Engineer: What surface does this 93-residue minibinder cover on its target, a sigma factor-like helix-turn-helix DNA-binding protein from Microbacteriaceae?

The target: MTYTSRAHREGNWWIVQNDQFPGAISQVRRLDLAADAQREAIAFVAEVDQDEVTVVIRAELEPALARSLEEAAALRAEAEAKEARALSLRRAIAVSLKDDGLTLRDIAVVLGVSYQRVHQLVHEGEPALAAS

The starting binder: SREILKKVYPEKNLKRLETLVEEHFAAMAKLITPEELEELKAMIFEILVESGKRKKSLPEVYQILNDAFRKGRKILKSGGSIEDVIKENRKYL

The two are predicted to dock like this:
Amino acid sequence: MTYTSRAHREGNWWIVQNDQFPGAISQVRRLDLAADAQREAIAFVAEVDQDEVTVVIRAELEPALARSLEEAAALRAEAEAKEARALSLRRAIAVSLKDDGLTLRDIAVVLGVSYQRVHQLVHEGEPALAAS
Amino acid sequence: SREILKKVYPEKNLKRLETLVEEHFAAMAKLITPEELEELKAMIFEILVESGKRKKSLPEVYQILNDAFRKGRKILKSGGSIEDVIKENRKYL
């Protein structure tokens, strides 16, 4: 069973409390120690071996900071998707131009990339081929 | 009683402490008799009162309670008695 615990700061401590067993409460100086502390506390009150406990720690953030973190993650995911789409389009263009008889060097100028990069785009999944 | 603890802990802190001890008592109850559990409850109550009178921070009280319960269960599972647990727990007064 995967348990979820929430962590918040009180002074110089992180206080970590489990959602499933609210009596499993831990105190740690560093957030990276919270999972092990919670595993022990949860195992005690749930009467299971620590090896049977998987816990996800979620730090409580101020609402504005939490929204900013979510926005940053969304922007990163969007950028990654746009890069993947751009790569797919460039590969399709490179293949189409090669099929039309353009040299890899011609294609490199069209795409604004190196000759070696064009070679990789055309031959996805195979060793690079020398172009001439 | 709860009335004594209210004098040394803010209500929200007391609710958190009660949640911790209630679940730990439930786990310990499977290792000892009901009479022995009442002795443990009395010992933990003394720890809570003393910690509150000394104005220990909530994280410090959590540390004390977690340590007391962990050591107490280890003693019982090793064949020790409730008297051994109480003797160990008195170190937190």
């Amino acid at each position: 069973m995967t348990y979820t615990s929430r962590a918040h700061r009180e002074g110089n401590w992180w206080i970590v409390q489990n959602d499933q067993f609210p009596g499993a409460i831990s105190q740690v100086r560093r957030l990276d120690l919270a999972a092990d502390a919670q595993r022990e506390a949860i195992a005690f009150v749930a009467e299971v071996d620590q090896d049977e406990v998987t816990v996800v720690i979620r730090a409580e953030l101020e609402p504005a900071l939490a929204r900013s973190l979510e926005e940053a993650a969304a922007l990163r995911a969007e950028a990654e998707a746009k890069e993947a789409r751009a790569l797919s389009l460039r590969r399709a263009i490179a293949v189409s131009l090669k099929d039309d008889g353009l040299t890899l060097r011609d294609i490199a100028v069209v795409l604004g990339v190196s000759y070696q990069r064009v070679h990789q785009l055309v031959h996805e999944g195979e060793p690079a081929l020398a172009a001439s | 009683s709860r009335e004594i603890l209210k004098k040394v802990y803010p209500e929200k802190n007391l609710k958190r402490l009660e949640t911790l001890v209630e679940e730990h008592f439930a786990a310990m109850a499977k290792l000892i008799t009901p009479e022995e559990l009442e002795e443990l409850k009395a010992m933990i109550f003394e720890i809570l009162v003393e910690s509150g009178k000394r104005k220990k921070s909530l994280p410090e009280v959590y540390q004390i309670l977690n340590d007391a319960f962990r050591k107490g269960r280890k003693i019982l599972k090793s064949g020790g008695s409730i008297e051994d647990v109480i003797k160990e727990n008195r170190k937190y007064l």

Analyst: It covers target strands bearing W13, I15, I25 and Q27, a loop from F21 to A24, and a helix bearing E40, F44 and V45. Binder helices 2 and 4 lie across this largely nonpolar surface. Every structure and binding effect here is computed, and none is measured.

Engineer: The first trial is R16→L in binder helix 2, where arginine forms a salt bridge with target E10. Would the variant bind more weakly or more strongly than the start?

Analyst: More strongly, the prediction says, so it becomes the incumbent, the design that further mutations build on. Leucine only grazes target Q17 and I25. A nonpolar side chain may suit this spot, though such light contact explains little.

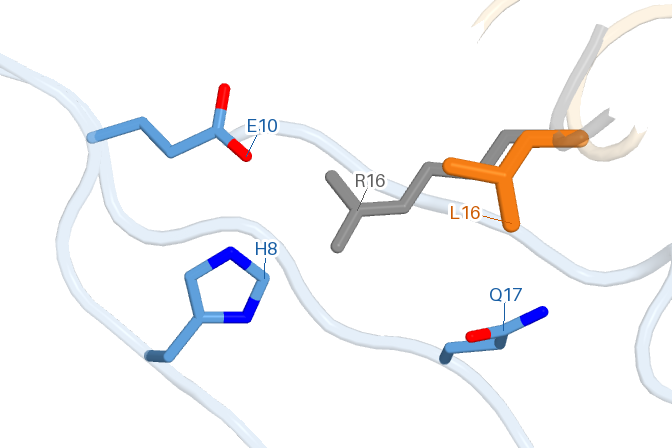
R16→L near target H8, E10 and Q17, with the old side chain gray, the new one orange and target residues blue. Throughout, dashed lines are the polar contacts of just the one model drawn; the text goes by what most predictions agree on, which may be fewer bonds.

Engineer: Binder P59, in helix 4, rests against target W13 and I15. Tighter or looser binding after P59→A?

Analyst: Looser, as modelled, so proline stays. Alanine keeps target W13 but loses I15. A new backbone hydrogen bond between binder Q63 and target Q27 apparently cannot make up for the missing ring.

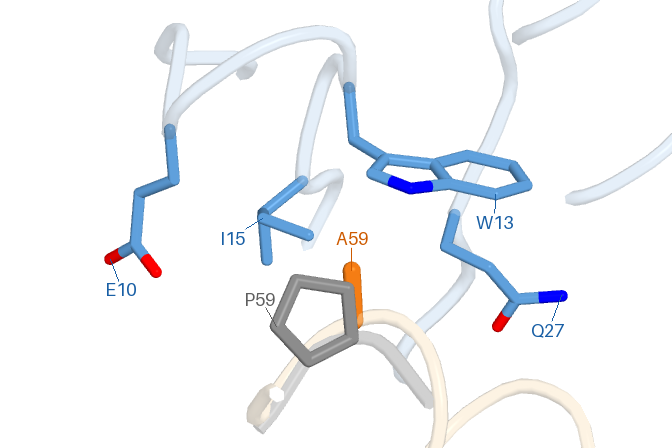
P59→A with target E10, W13, I15 and Q27.

Engineer: Binder F69, in helix 4, meets target F44. Does F69→L raise, lower or preserve binding?

Analyst: It lowers predicted binding sharply and is dropped. Leucine has no lasting target contact, and binder E23 loses its hold on target F21, P22 and the G23 backbone, despite contacts gained elsewhere. The larger aromatic ring probably helps seat the whole binder.

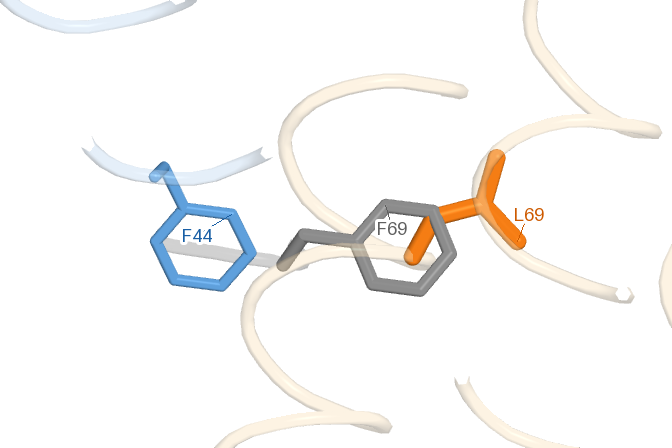
F69→L with target F44.

Engineer: Binder T19, in helix 2, touches target P22. How would T19→S change the interaction?

Analyst: It is predicted to weaken it greatly, so threonine stays. The binder can no longer be placed reliably, leaving no contacts to interpret. Serine lacks threonine's methyl group, which may be needed against the proline ring.

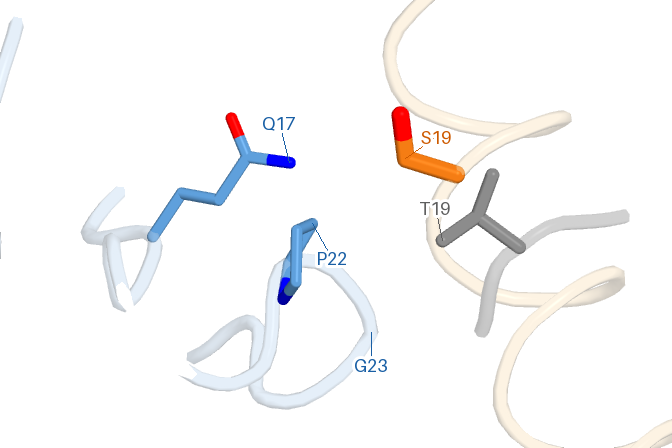
T19→S with target Q17, P22 and G23.

Engineer: Binder H24, in helix 2, lies against target F44 and V45. Is the H24→M variant a weaker or stronger partner?

Analyst: Much weaker, it appears from the prediction, and it is set aside. No dependable bound arrangement emerges. Perhaps a flexible methionine cannot replace the flat ring against the target helix.

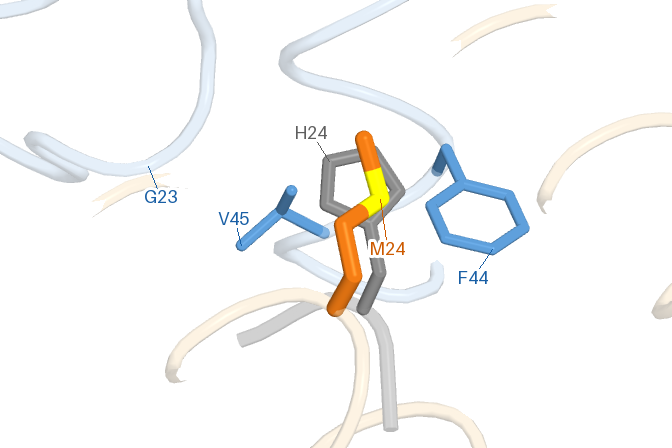
H24→M with target G23, F44 and V45.

Engineer: Back at binder T19, beside target P22, is T19→I likely to strengthen binding?

Analyst: No, it is predicted to be neutral, and the incumbent stands. Isoleucine still meets target P22. Like threonine and unlike serine, it branches at the beta carbon, which suggests that shape matters more here than a hydroxyl.

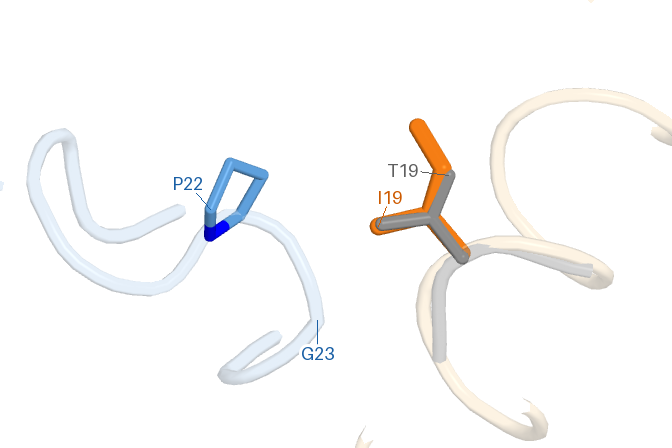
T19→I with target P22 and G23.

Engineer: Binder R73, in helix 4, leans on target F44. Would the R73→K variant bind more weakly or more strongly than the incumbent?

Analyst: More strongly, by prediction, so K73 joins L16 in the incumbent. Lysine keeps the positive charge and also lies against target F44. Its slimmer tip may fit more easily, but the contacts do not explain the gain.

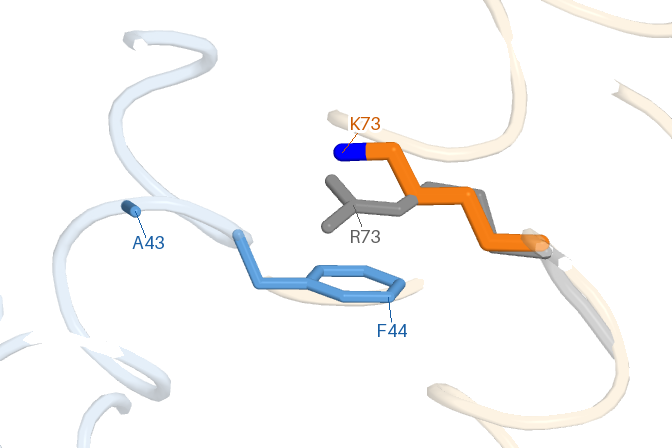
R73→K with target A43 and F44.

Engineer: Binder A27, in helix 2, touches target F44 and E47. Tighter or looser after A27→V?

Analyst: Neither, really, as computed, so alanine stays. Valine adds target V45, while binder P59 gains target Q27 and binder R70 settles against target E40. However, binder E23 loses target V45 and binder M28 loses target F44, so the changes may cancel.

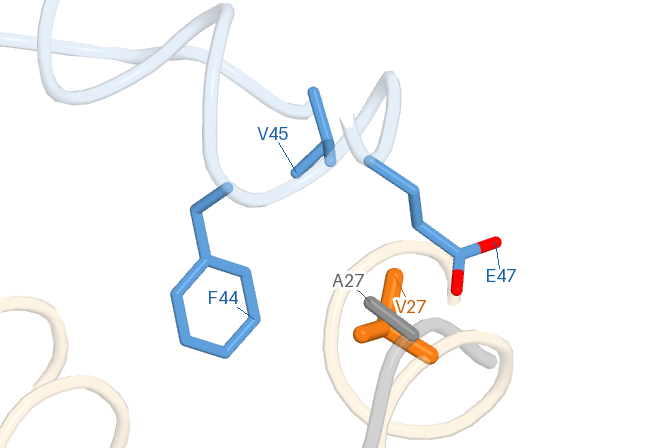
A27→V with target F44, V45 and E47.

Engineer: Binder E23, in helix 2, nestles among target F21, P22, G23 and V45 and hydrogen-bonds to the G23 backbone. Does E23→M raise, lower or preserve binding?

Analyst: It lowers modelled binding severely, with no trustworthy placement of the binder, and glutamate stays. Methionine cannot make the same hydrogen bond, but this trial alone cannot separate that loss from a poor fit against the loop.

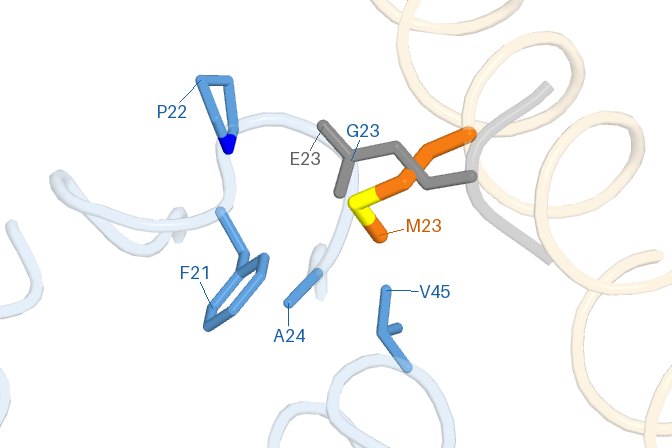
E23→M with target F21, P22, G23, A24 and V45.

Engineer: Binder Y62, in helix 4, covers target I15 and I25. How would Y62→I change the interaction?

Analyst: It is expected to strengthen it, and I62 enters the incumbent. Isoleucine keeps those contacts and adds target S26 and Q27. Binder L16, P59 and R70 settle against target I25, Q27 and E40 respectively, though binder N66 loses a hydrogen bond to target Q27. A smaller aliphatic side chain probably lets the helix sit closer to the strands.

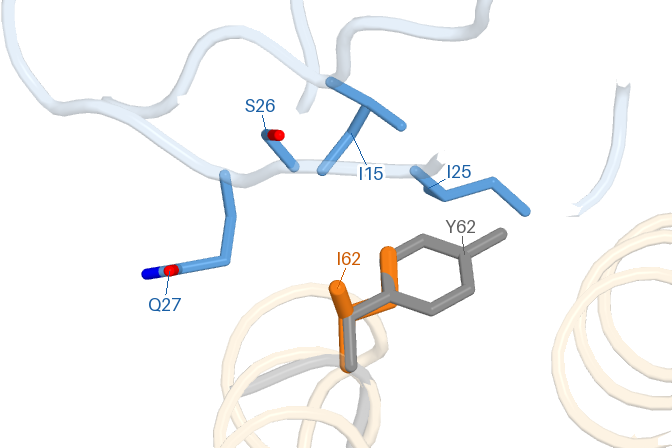
Y62→I with target I15, I25, S26 and Q27.

Engineer: Binder I62 now spans target I15, I25, S26 and Q27. Is the I62→L variant a weaker or stronger partner?

Analyst: Apparently neither, in the prediction, so isoleucine remains. Leucine loses target S26, and binder P59 and R70 shed some contact, while binder N66 regains its bond to target Q27. The site seems to accept either aliphatic shape.

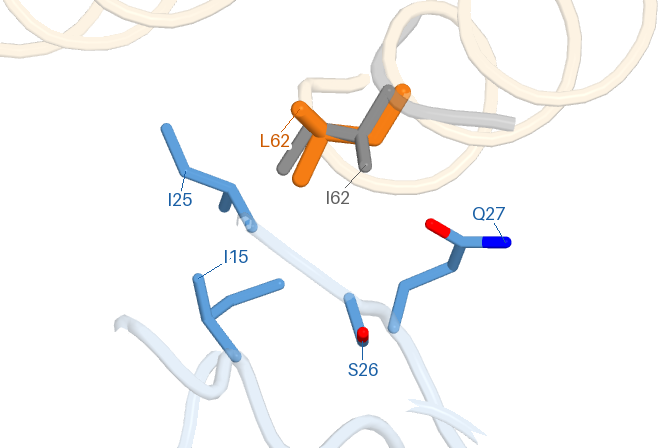
I62→L with target I15, I25, S26 and Q27.

Engineer: Binder L20, in helix 2, sits against target I25. Is L20→F likely to strengthen binding?

Analyst: No, the computed effect is about neutral, and leucine stays. Phenylalanine meets the same target I25 and nothing new, so its extra bulk seems tolerated but unused.

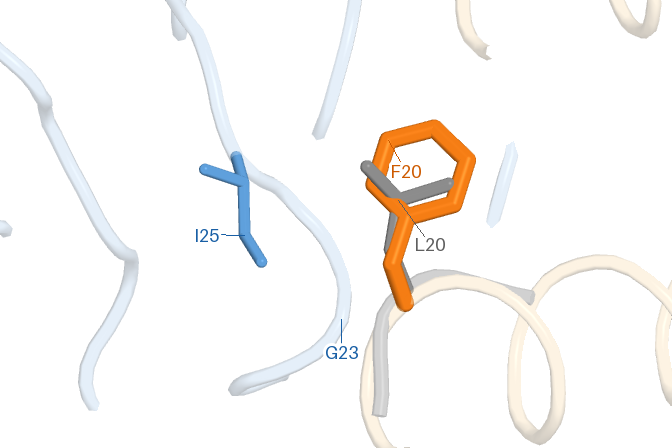
L20→F with target G23 and I25.

Engineer: Binder E23 still touches target F21, P22, G23 and V45, with its backbone hydrogen bond to G23. Would E23→F bind more weakly or more strongly than the incumbent?

Analyst: Probably neither; they are predicted to be roughly equal, and glutamate is kept. Phenylalanine touches the same residues without the hydrogen bond, while binder R70 loses target F44. The bond therefore looks dispensable if a side chain covers the loop well, as a ring may and methionine apparently does not, although methionine's trial uses an earlier incumbent.

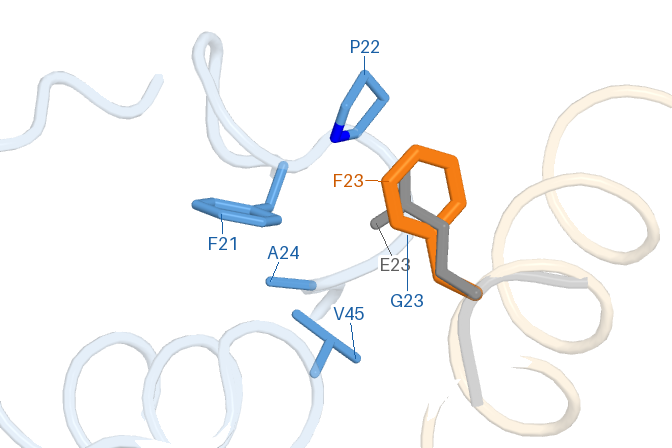
E23→F with target F21, P22, G23, A24 and V45.

Engineer: Binder M28, in helix 2, contacts target F44. Does M28→R raise, lower or preserve binding?

Analyst: It lowers predicted binding, so methionine stays. Arginine only brushes target F44. Binder A27 loses target F44 and E47, and binder E23 loses target P22, though binder L58 gains target E10. A charged group probably sits poorly in this nonpolar cluster.

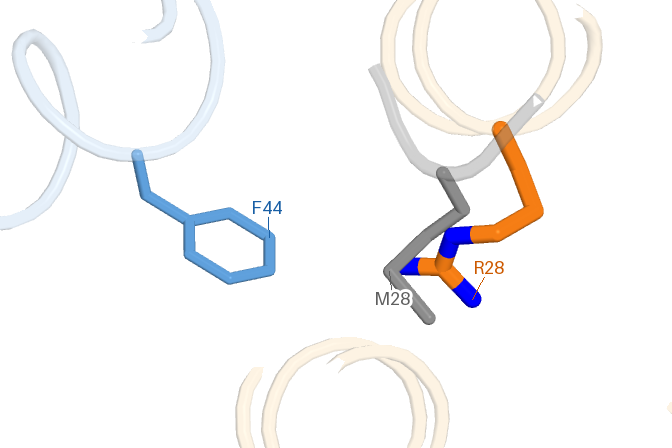
M28→R with target F44.

Engineer: Binder Q63, in helix 4, lies beside target Q27. How would Q63→N change the interaction?

Analyst: It likely wouldn't, according to the prediction, and glutamine remains. Asparagine keeps the contact and hydrogen-bonds to target Q27, but binder I62 loses touch with that residue, plausibly an even trade.

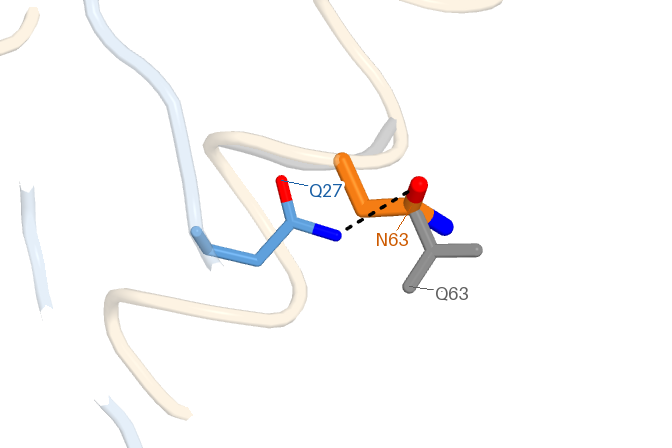
Q63→N with target Q27.

Engineer: Returning to binder I62, against target I15, I25, S26 and Q27, is the I62→V variant a weaker or stronger partner?

Analyst: Neither, as modelled, so the incumbent holds. Valine keeps only target I25 and S26, while binder L58 picks up target E10 and I15. That neighbour may compensate for the shorter side chain.

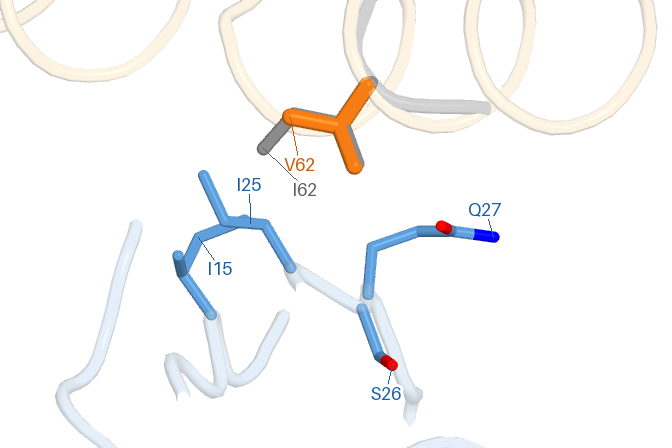
I62→V with target I15, I25, S26 and Q27.

Engineer: Binder T19 still rests on target P22. With K73 and I62 now in the binder, is T19→I likely to strengthen binding?

Analyst: No, it is again predicted to be neutral, and threonine stays. Isoleucine keeps the contact with target P22, consistent with either branched side chain being enough.

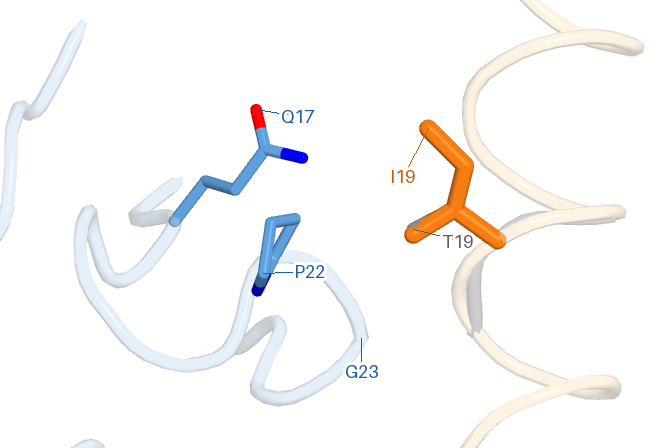
T19→I with target Q17, P22 and G23.

Engineer: Binder P59 now touches target E10, W13, I15 and Q27. Would P59→L bind more weakly or more strongly than the incumbent?

Analyst: Far more weakly, by prediction, so proline is retained. Leucine keeps all but target E10, while binder I62 loses target S26 and binder R70 loses target F44. Since smaller alanine also falls short, proline's compact ring or rigid backbone probably matters more than nonpolar bulk.

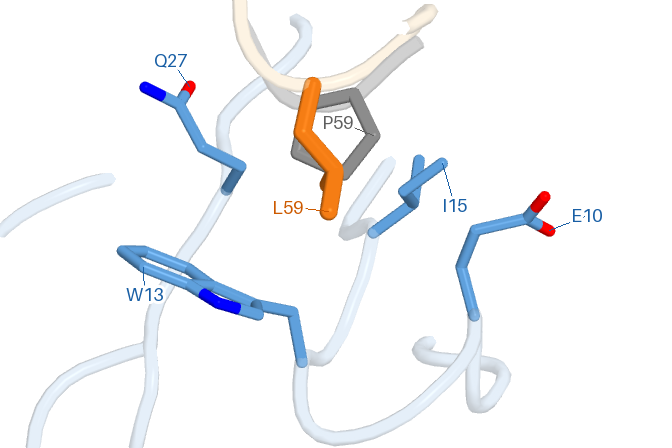
P59→L with target E10, W13, I15 and Q27.

Engineer: Which design comes out best overall?

Analyst: The one carrying R16→L, R73→K and Y62→I. It is predicted to bind far better than the start, with a confidently modelled interface.

Its sequence: SREILKKVYPEKNLKLLETLVEEHFAAMAKLITPEELEELKAMIFEILVESGKRKKSLPEVIQILNDAFRKGKKILKSGGSIEDVIKENRKYL

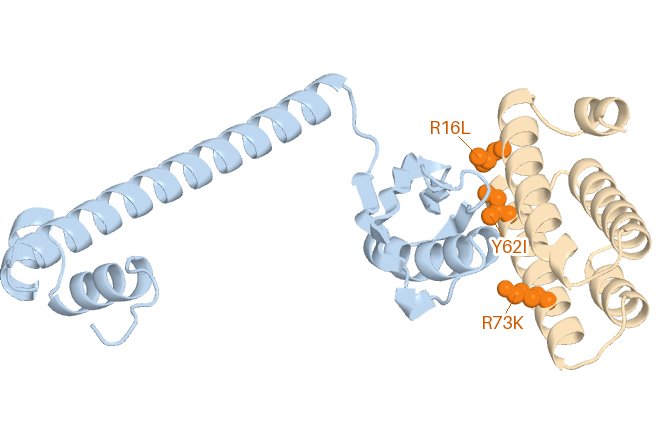
The final complex, with the target pale blue, the binder pale orange and side chains that differ from the start as orange spheres.

Engineer: What does this target want from a binder?

Analyst: Around target F44, the predictions favor rings at binder H24 and F69, nonpolar M28, and lysine over arginine at 73. Over the target strands, they favor binder L16, P59 and an aliphatic residue at 62, where isoleucine, leucine and valine fare alike. Against the target loop, they favor branched threonine or isoleucine at binder 19, and glutamate or phenylalanine at 23.

The best design also keeps salt bridges from binder K30 and R70 to target E47 and E40, and a hydrogen bond from binder N66 to the target I25 backbone, though no trial isolates their worth. Extra bulk at binder 20 or 27, or asparagine at 63, brings no predicted gain. In the binder, the predictions argue against serine at 19, methionine at 23 or 24, arginine at 28, alanine or leucine at 59, and leucine at 69.